Nanobody variants against Na(+)-translocating NADH-quinone reductase subunit F

Target sequence: MEFTEEELHYMAMNFIGEELQKMGFEFLAVNSKLKKHPQFVTYKKNEKNIFVLVQASLPPDDYTRLPAIASKMVAHAREQDARVWFAGVGITHADDLSRKPVKGEAYKLLFNGFNFLS

Starting nanobody: EVQLVESGGGLVQPGGSLRLSCAASGFTFEPYIDIHWVRRAPGKGEELVARLYALIRNTYYADSVKGRFTISADISKNTAYLQMNSLRVEDTAVYYCAREADTDDELFAIEPELHWGQGTLVTVSS

Co-folded model of the target and the binder:
Amino acid sequence: MEFTEEELHYMAMNFIGEELQKMGFEFLAVNSKLKKHPQFVTYKKNEKNIFVLVQASLPPDDYTRLPAIASKMVAHAREQDARVWFAGVGITHADDLSRKPVKGEAYKLLFNGFNFLS
Amino acid sequence: EVQLVESGGGLVQPGGSLRLSCAASGFTFEPYIDIHWVRRAPGKGEELVARLYALIRNTYYADSVKGRFTISADISKNTAYLQMNSLRVEDTAVYYCAREADTDDELFAIEPELHWGQGTLVTVSS
Repeated sequence: MEFTEEELHYMAMNFIGEELQKMGFEFLAVNSKLKKHPQFVTYKKNEKNIFVLVQASLPPDDYTRLPAIASKMVAHAREQDARVWFAGVGITHADDLSRKPVKGEAYKLLFNGFNFLS
Repeated sequence: EVQLVESGGGLVQPGGSLRLSCAASGFTFEPYIDIHWVRRAPGKGEELVARLYALIRNTYYADSVKGRFTISADISKNTAYLQMNSLRVEDTAVYYCAREADTDDELFAIEPELHWGQGTLVTVSS
């Protein structure tokens, strides 16, 4: 059984949210609804807030490709004196990185670090 | 259509406890929904008291209530809760349950608009 777009989005956000928490960020906002941006607004003392874009991608799509909203987000964040990071997350079957994930079977998350868009 | 109804307020002595409830209708709490508790005391603006981001199991509490208040949700009952212990006179306020307002905008502000319930009054007095 295939994952829905919403389920894949939540999987990517769960992973990135955990990474951000490990990095010591606090959250001012978390927006999990599809097509709403940014997915996270983070705070850390003595640093600018960061608007974090998160995008889940399936094989064969390039999970490092910037989302369509990226340029609008940079402009939006500039108005609020905030930075923008992008976190692209590839989601694949555990047995084969070119295969889509299947519910009830092991999967793998691919993440090559944050892209600093501003 | 979408409604949030708070209950459980009342008069309580300092040091006492109350549990506020927030019943949702017109939508279901999902493990991924946000839940906010906000209060408004006389002569003060709105204060975010507690927030739950269920997706990442992240909670926030205002410094004034840390260690005394606990936010939770029961998905099977479509209800959120605020457990308030060791109440103080300064906790006197109308307490609102809220969620992020549903809009068509793709971009949201750092402080998103909230859809509010009607509120429940908590009075802490000896």

The site on subunit F centres on a strand running from Phe27 to Asn31 and the loop after it, which carries Lys33, Lys36 and His37. Helices contribute Tyr10, Met13, Ile69 and His76, and neighbouring strands add Phe40, Val41 and Phe51. Numbering is sequential along each chain and follows no antibody scheme.

All structures and effects on binding are computed, not measured. Each variant is compared with the baseline, the best design so far, beginning with the starting nanobody.

1. L55Q and E100D are made together. Leu55 in CDR2 rests against target Tyr10, Met13 and Asn14, while Glu100 in CDR3 grazes target Asn31 and Lys33. The pair is expected to hurt binding, and the variant has no reliable modelled pose. Losing a hydrophobic contact with the helix is a plausible cause, but this variant cannot separate the changes.

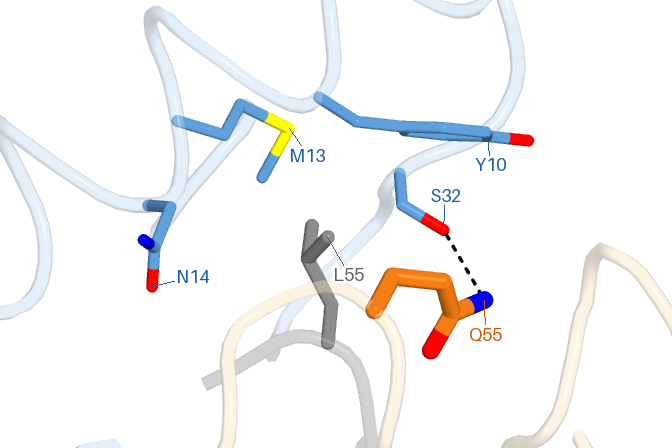
L55Q beside target Tyr10, Met13, Asn14 and Ser32, with the old side chain gray, the new one orange and target residues blue. These views use one predicted model apiece and draw its polar contacts as dashes; the description keeps to bonds found in a majority of the models.

2. Y32F removes a hydroxyl in CDR1, where Tyr32 lies against target Tyr10 and makes a backbone hydrogen bond to Ser32. This is expected to hurt. No dependable pose emerges, so contacts cannot explain the result, though the position may prefer a polar group.

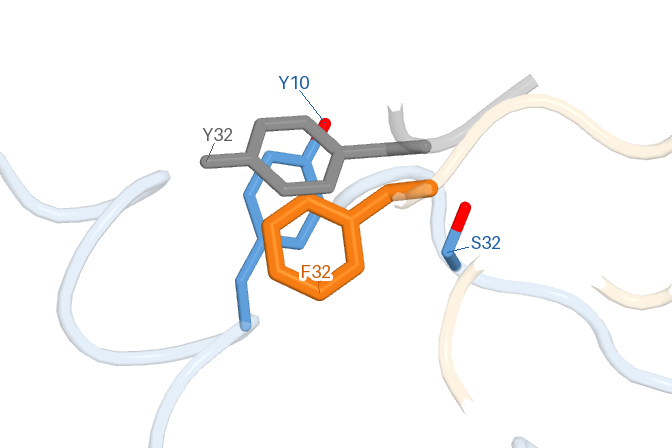
Y32F with target Tyr10 and Ser32.

3. E106Y alters a CDR3 residue whose backbone hydrogen-bonds to the backbone of target His37. Little difference is expected, and the baseline stays. Tyr106 only brushes target Lys35 and His37, which suggests that neither side chain contributes much.

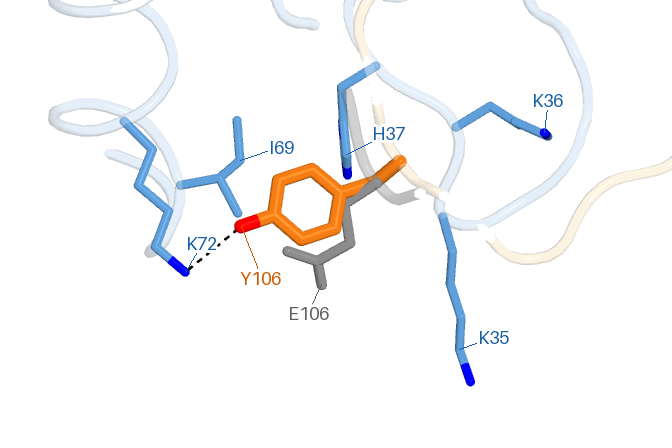
E106Y near target Lys35, Lys36 and His37.

4. I56K replaces a CDR2 isoleucine nestled against target Phe27 and Phe40. The change is expected to hurt, and the nanobody cannot be placed with confidence. A charged amine is probably a poor partner for this aromatic patch.

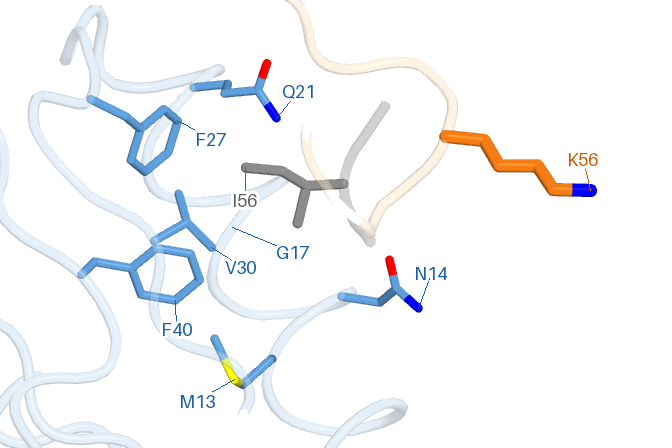
I56K, laid onto the earlier design's pose, near target Phe27, Val30 and Phe40.

5. L55S changes only the leucine that meets target Tyr10, Met13 and Asn14. Serine is expected to hurt. The pose is uncertain, but a small polar side chain would likely leave this helix surface uncovered.

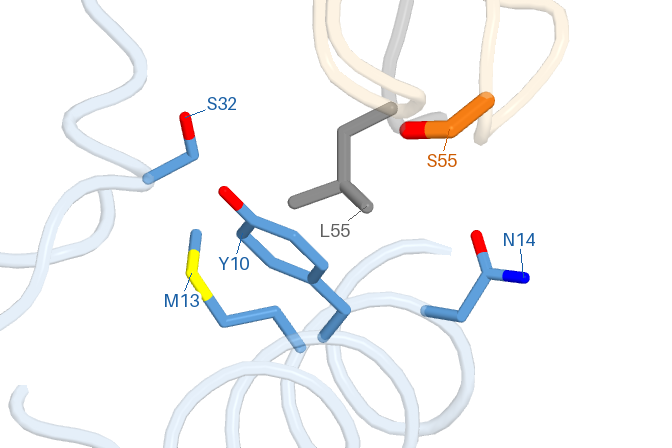
L55S facing target Tyr10, Met13 and Asn14.

6. Y32D is combined with Y53F. Tyr32 contacts target Tyr10 and Ser32, and Tyr53 in CDR2 sits on target Ala29 and Val30. Together they are expected to help greatly, and both enter the baseline. Asp32 touches and hydrogen-bonds to target Tyr10 and Ser32 and forms a salt bridge with Lys33. That lysine also gains binder Glu30 as a partner while losing Asp102. Phe53 spreads along the target strand from Phe27 to Val30. Charge pairing and broader nonpolar packing may both contribute, but neither is tested alone.

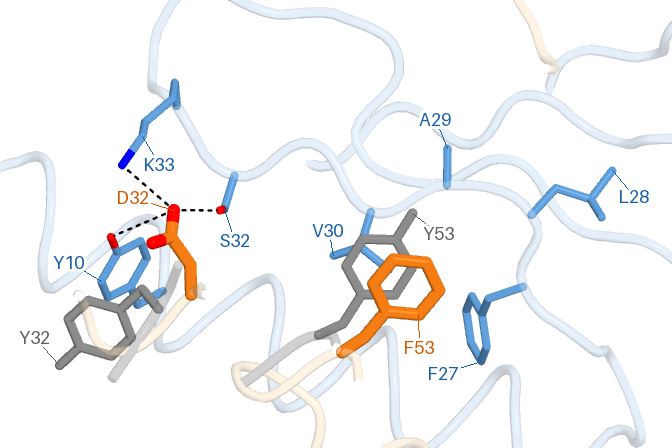
Y32D and Y53F with target Tyr10, Phe27 through Val30, Ser32 and Lys33.

7. R51M replaces the CDR2 arginine that hydrogen-bonds to the backbone of target Phe27. It is expected to hurt badly, and no trustworthy pose results. Methionine's side chain cannot donate that bond, which may be part of the cost.

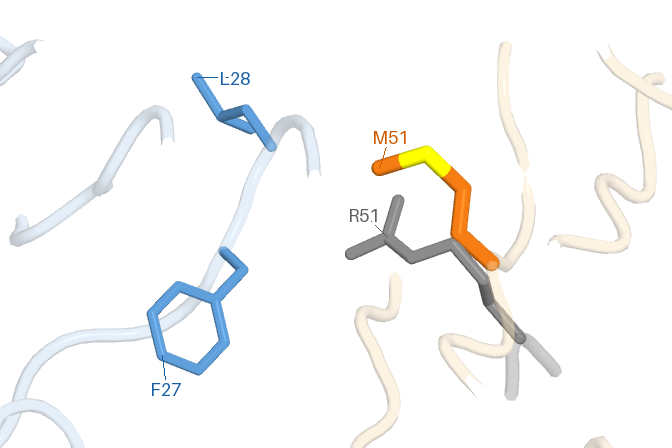
R51M beside target Phe27 and Leu28.

8. R51K puts another cation in place of the arginine bonded to target Phe27. This too is expected to hurt greatly. Lys51 bonds to the backbone of target Leu28 instead, so positive charge alone appears insufficient.

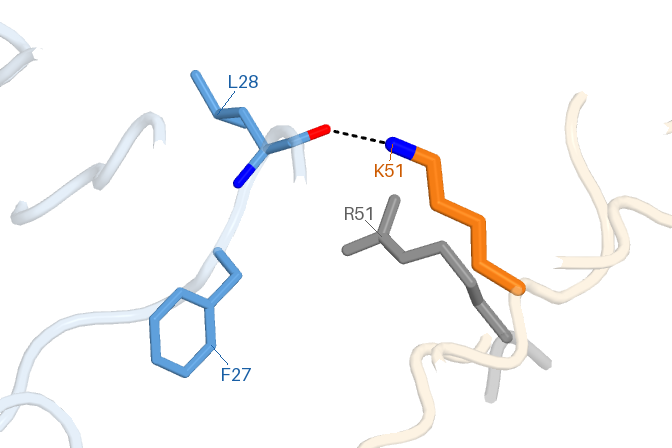
R51K beside target Phe27 and Leu28.

9. F108L alters CDR3, where Phe108 leans on target Asn31 and makes backbone hydrogen bonds to His37 and His76. Leucine is expected to help and is carried forward. It keeps those contacts and adds packing against target His37. Elsewhere, binder Ile110 gains a backbone hydrogen bond to target Gln80 and binder Pro112 settles on target Ala29, although Asp32 loses target Tyr10. The smaller side chain may let the loop seat more closely.

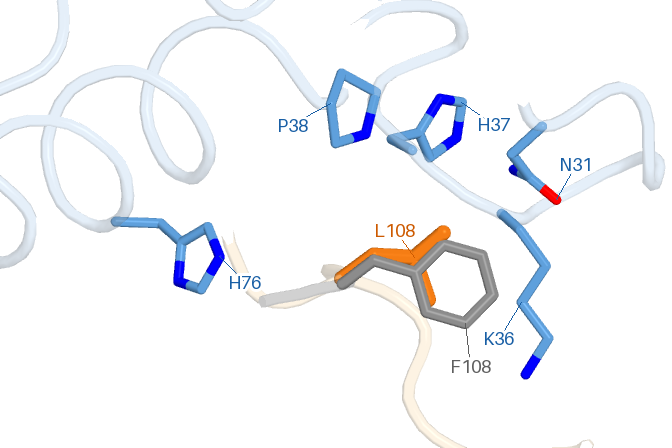
F108L among target Asn31, Lys36, His37 and His76.

10. P112E replaces the CDR3 proline now resting on target Ala29. The change is expected to hurt. Glu112 finds no lasting contact, even as binder Asp32 and Glu106 gain packing on target Tyr10 and His37, respectively. A carboxylate probably suits this small nonpolar spot poorly.

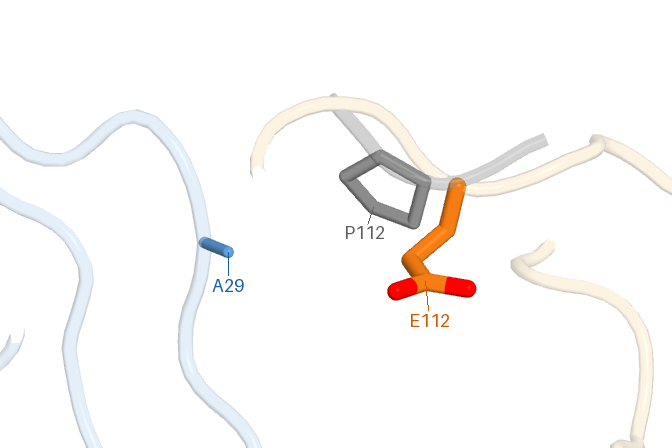
P112E next to target Ala29.

11. L55V shortens the side chain lying against target Tyr10 and Met13. Valine is expected to hurt. It keeps Tyr10 and makes a backbone hydrogen bond to target Asn14 but loses Met13, suggesting that reach matters as well as hydrophobicity.

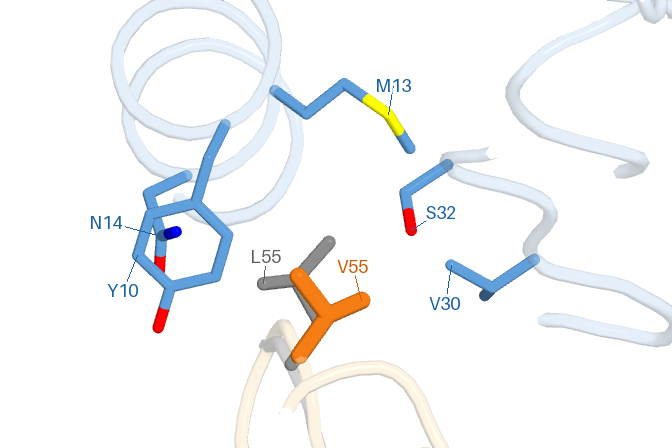
L55V with target Tyr10, Met13 and Asn14.

12. F53E and L107F come together. Phe53 covers target Phe27 through Val30, and Leu107 in CDR3 meets target Ile69, Lys72 and His76. The combination is expected to hurt severely. Glu53 retains only Val30, while Phe107 trades Ile69 for target His37 and Met73. Among other shifts, binder Asn58 loses a hydrogen bond to target Gln21. Placing a charge on the nonpolar strand is a likely problem, but the bulkier residue 107 could share the blame.

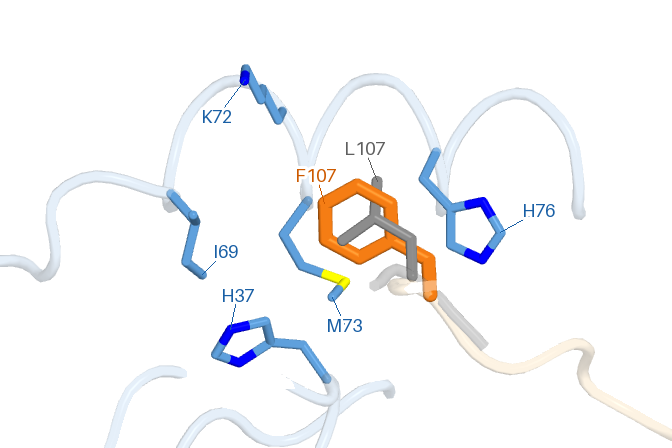
L107F among target His37, Ile69, Lys72, Met73 and His76.

13. R51Y exchanges the arginine bonded to the target's Phe27 backbone for an aromatic hydrogen-bond donor. It is expected to hurt greatly, even though Tyr51 bonds to the same residue's backbone. Taken with methionine and lysine, this suggests that the site needs arginine's combination of charge, length and bonding geometry.

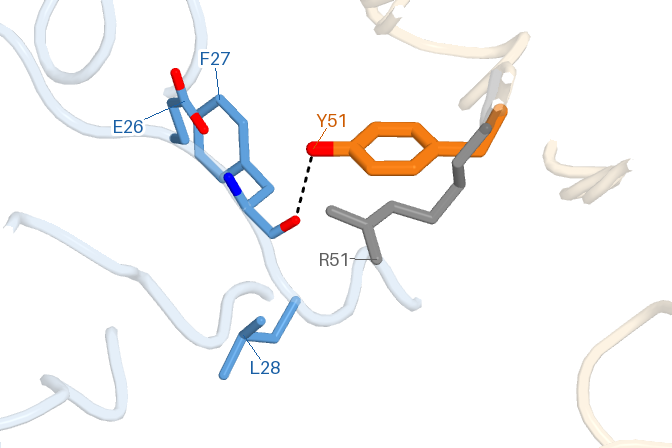
R51Y alongside target Glu26, Phe27 and Leu28.

14. A109G removes the methyl of a CDR3 alanine that skims target His76 and Gln80. Glycine is expected to help and joins the baseline. It still touches the target only lightly, now also at Val41 and Phe51. Binder Asp32 regains target Tyr10, and Leu108 shifts its packing from target His37 to Lys36. Binder Asp104 loses a backbone bond to Lys36, and Leu107 loses target Lys72. These mixed shifts give no clear explanation, though glycine's backbone freedom may ease the loop's fit.

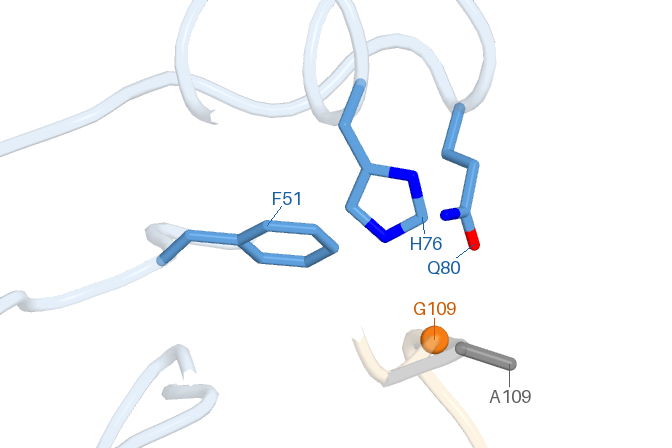
A109G near target Phe51, His76 and Gln80.

15. E100D, now alone, shortens a glutamate in faint contact with target Val30 and Asn31. It is expected neither to help nor to hurt and is not kept. Asp100 is equally peripheral. This points toward L55Q as the liability in variant 1, although the baseline differs.

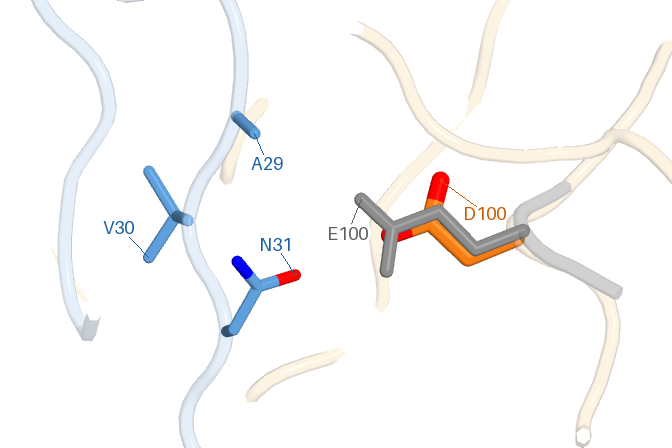
E100D near target Ala29, Val30 and Asn31.

16. P112L changes a proline that, in this baseline, only grazes target Leu28 and Ala29. Binding is expected to stay about the same, so proline remains. Leu112 sits against Ala29, while binder Ile110 loses target Val41, perhaps an even trade. Compared with glutamate, a nonpolar replacement seems better tolerated.

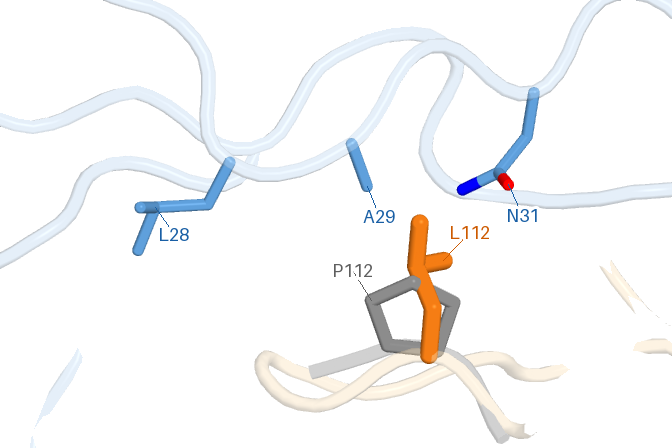
P112L with target Leu28, Ala29 and Asn31.

17. L55Q and L107Q put amides where Leu55 contacts target Tyr10 and Met13 and Leu107 contacts target Ile69 and His76. The pair is expected to hurt badly, and no reliable pose is found. Weakening hydrophobic contact with both helices is the likely reason, though each change's share is unknown.

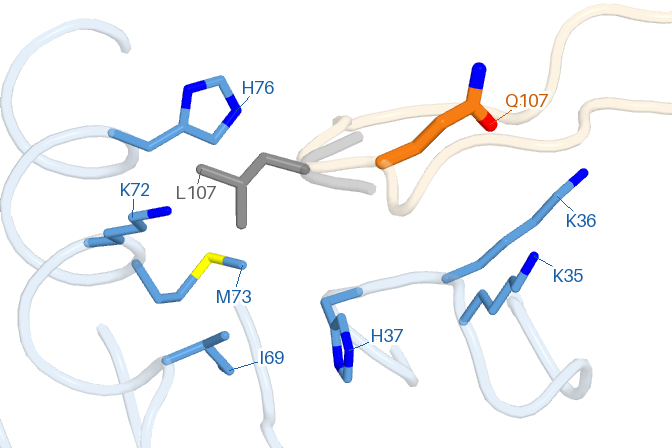
L107Q near target His37, Ile69, Lys72 and His76.

The best design is variant 14, which carries Y32D, Y53F, F108L and A109G. It has a confidently modelled interface and is predicted to bind far better than the start.

Final nanobody: EVQLVESGGGLVQPGGSLRLSCAASGFTFEPDIDIHWVRRAPGKGEELVARLFALIRNTYYADSVKGRFTISADISKNTAYLQMNSLRVEDTAVYYCAREADTDDELLGIEPELHWGQGTLVTVSS

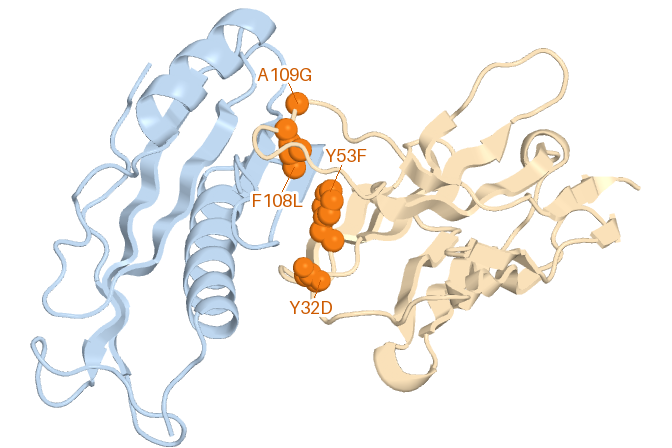
The final complex, with the target pale blue, the nanobody pale orange and side chains that differ from the start as orange spheres.

The predictions favor a binder that covers the target's nonpolar surfaces and anchors itself with well-placed polar groups. In CDR2, that means Phe53 along the target's Phe27 to Val30 strand, Ile56 against target Phe27 and Phe40, and a leucine at 55 long enough to reach target Met13. Position 51 favors arginine, bonded to the strand's backbone, over every replacement tried. In CDR1, an acidic Asp32 complements target Lys33, though its benefit is seen only together with Phe53.

In CDR3, the favored design makes backbone hydrogen bonds to target Lys36, His37, His76 and Gln80. It sets Leu107 against target Ile69 and His76, and Ile110 against target Val41 and Phe51, with leucine preferred to phenylalanine at 108 and glycine to alanine at 109. Binder positions 100 and 106 tolerate the replacements tried. The predictions argue against shorter or polar side chains at 55, phenylalanine at 32, lysine at 56 and glutamate at 112. Less certainly, because they appear only in paired changes, they also disfavor glutamate at 53 and phenylalanine or glutamine at 107.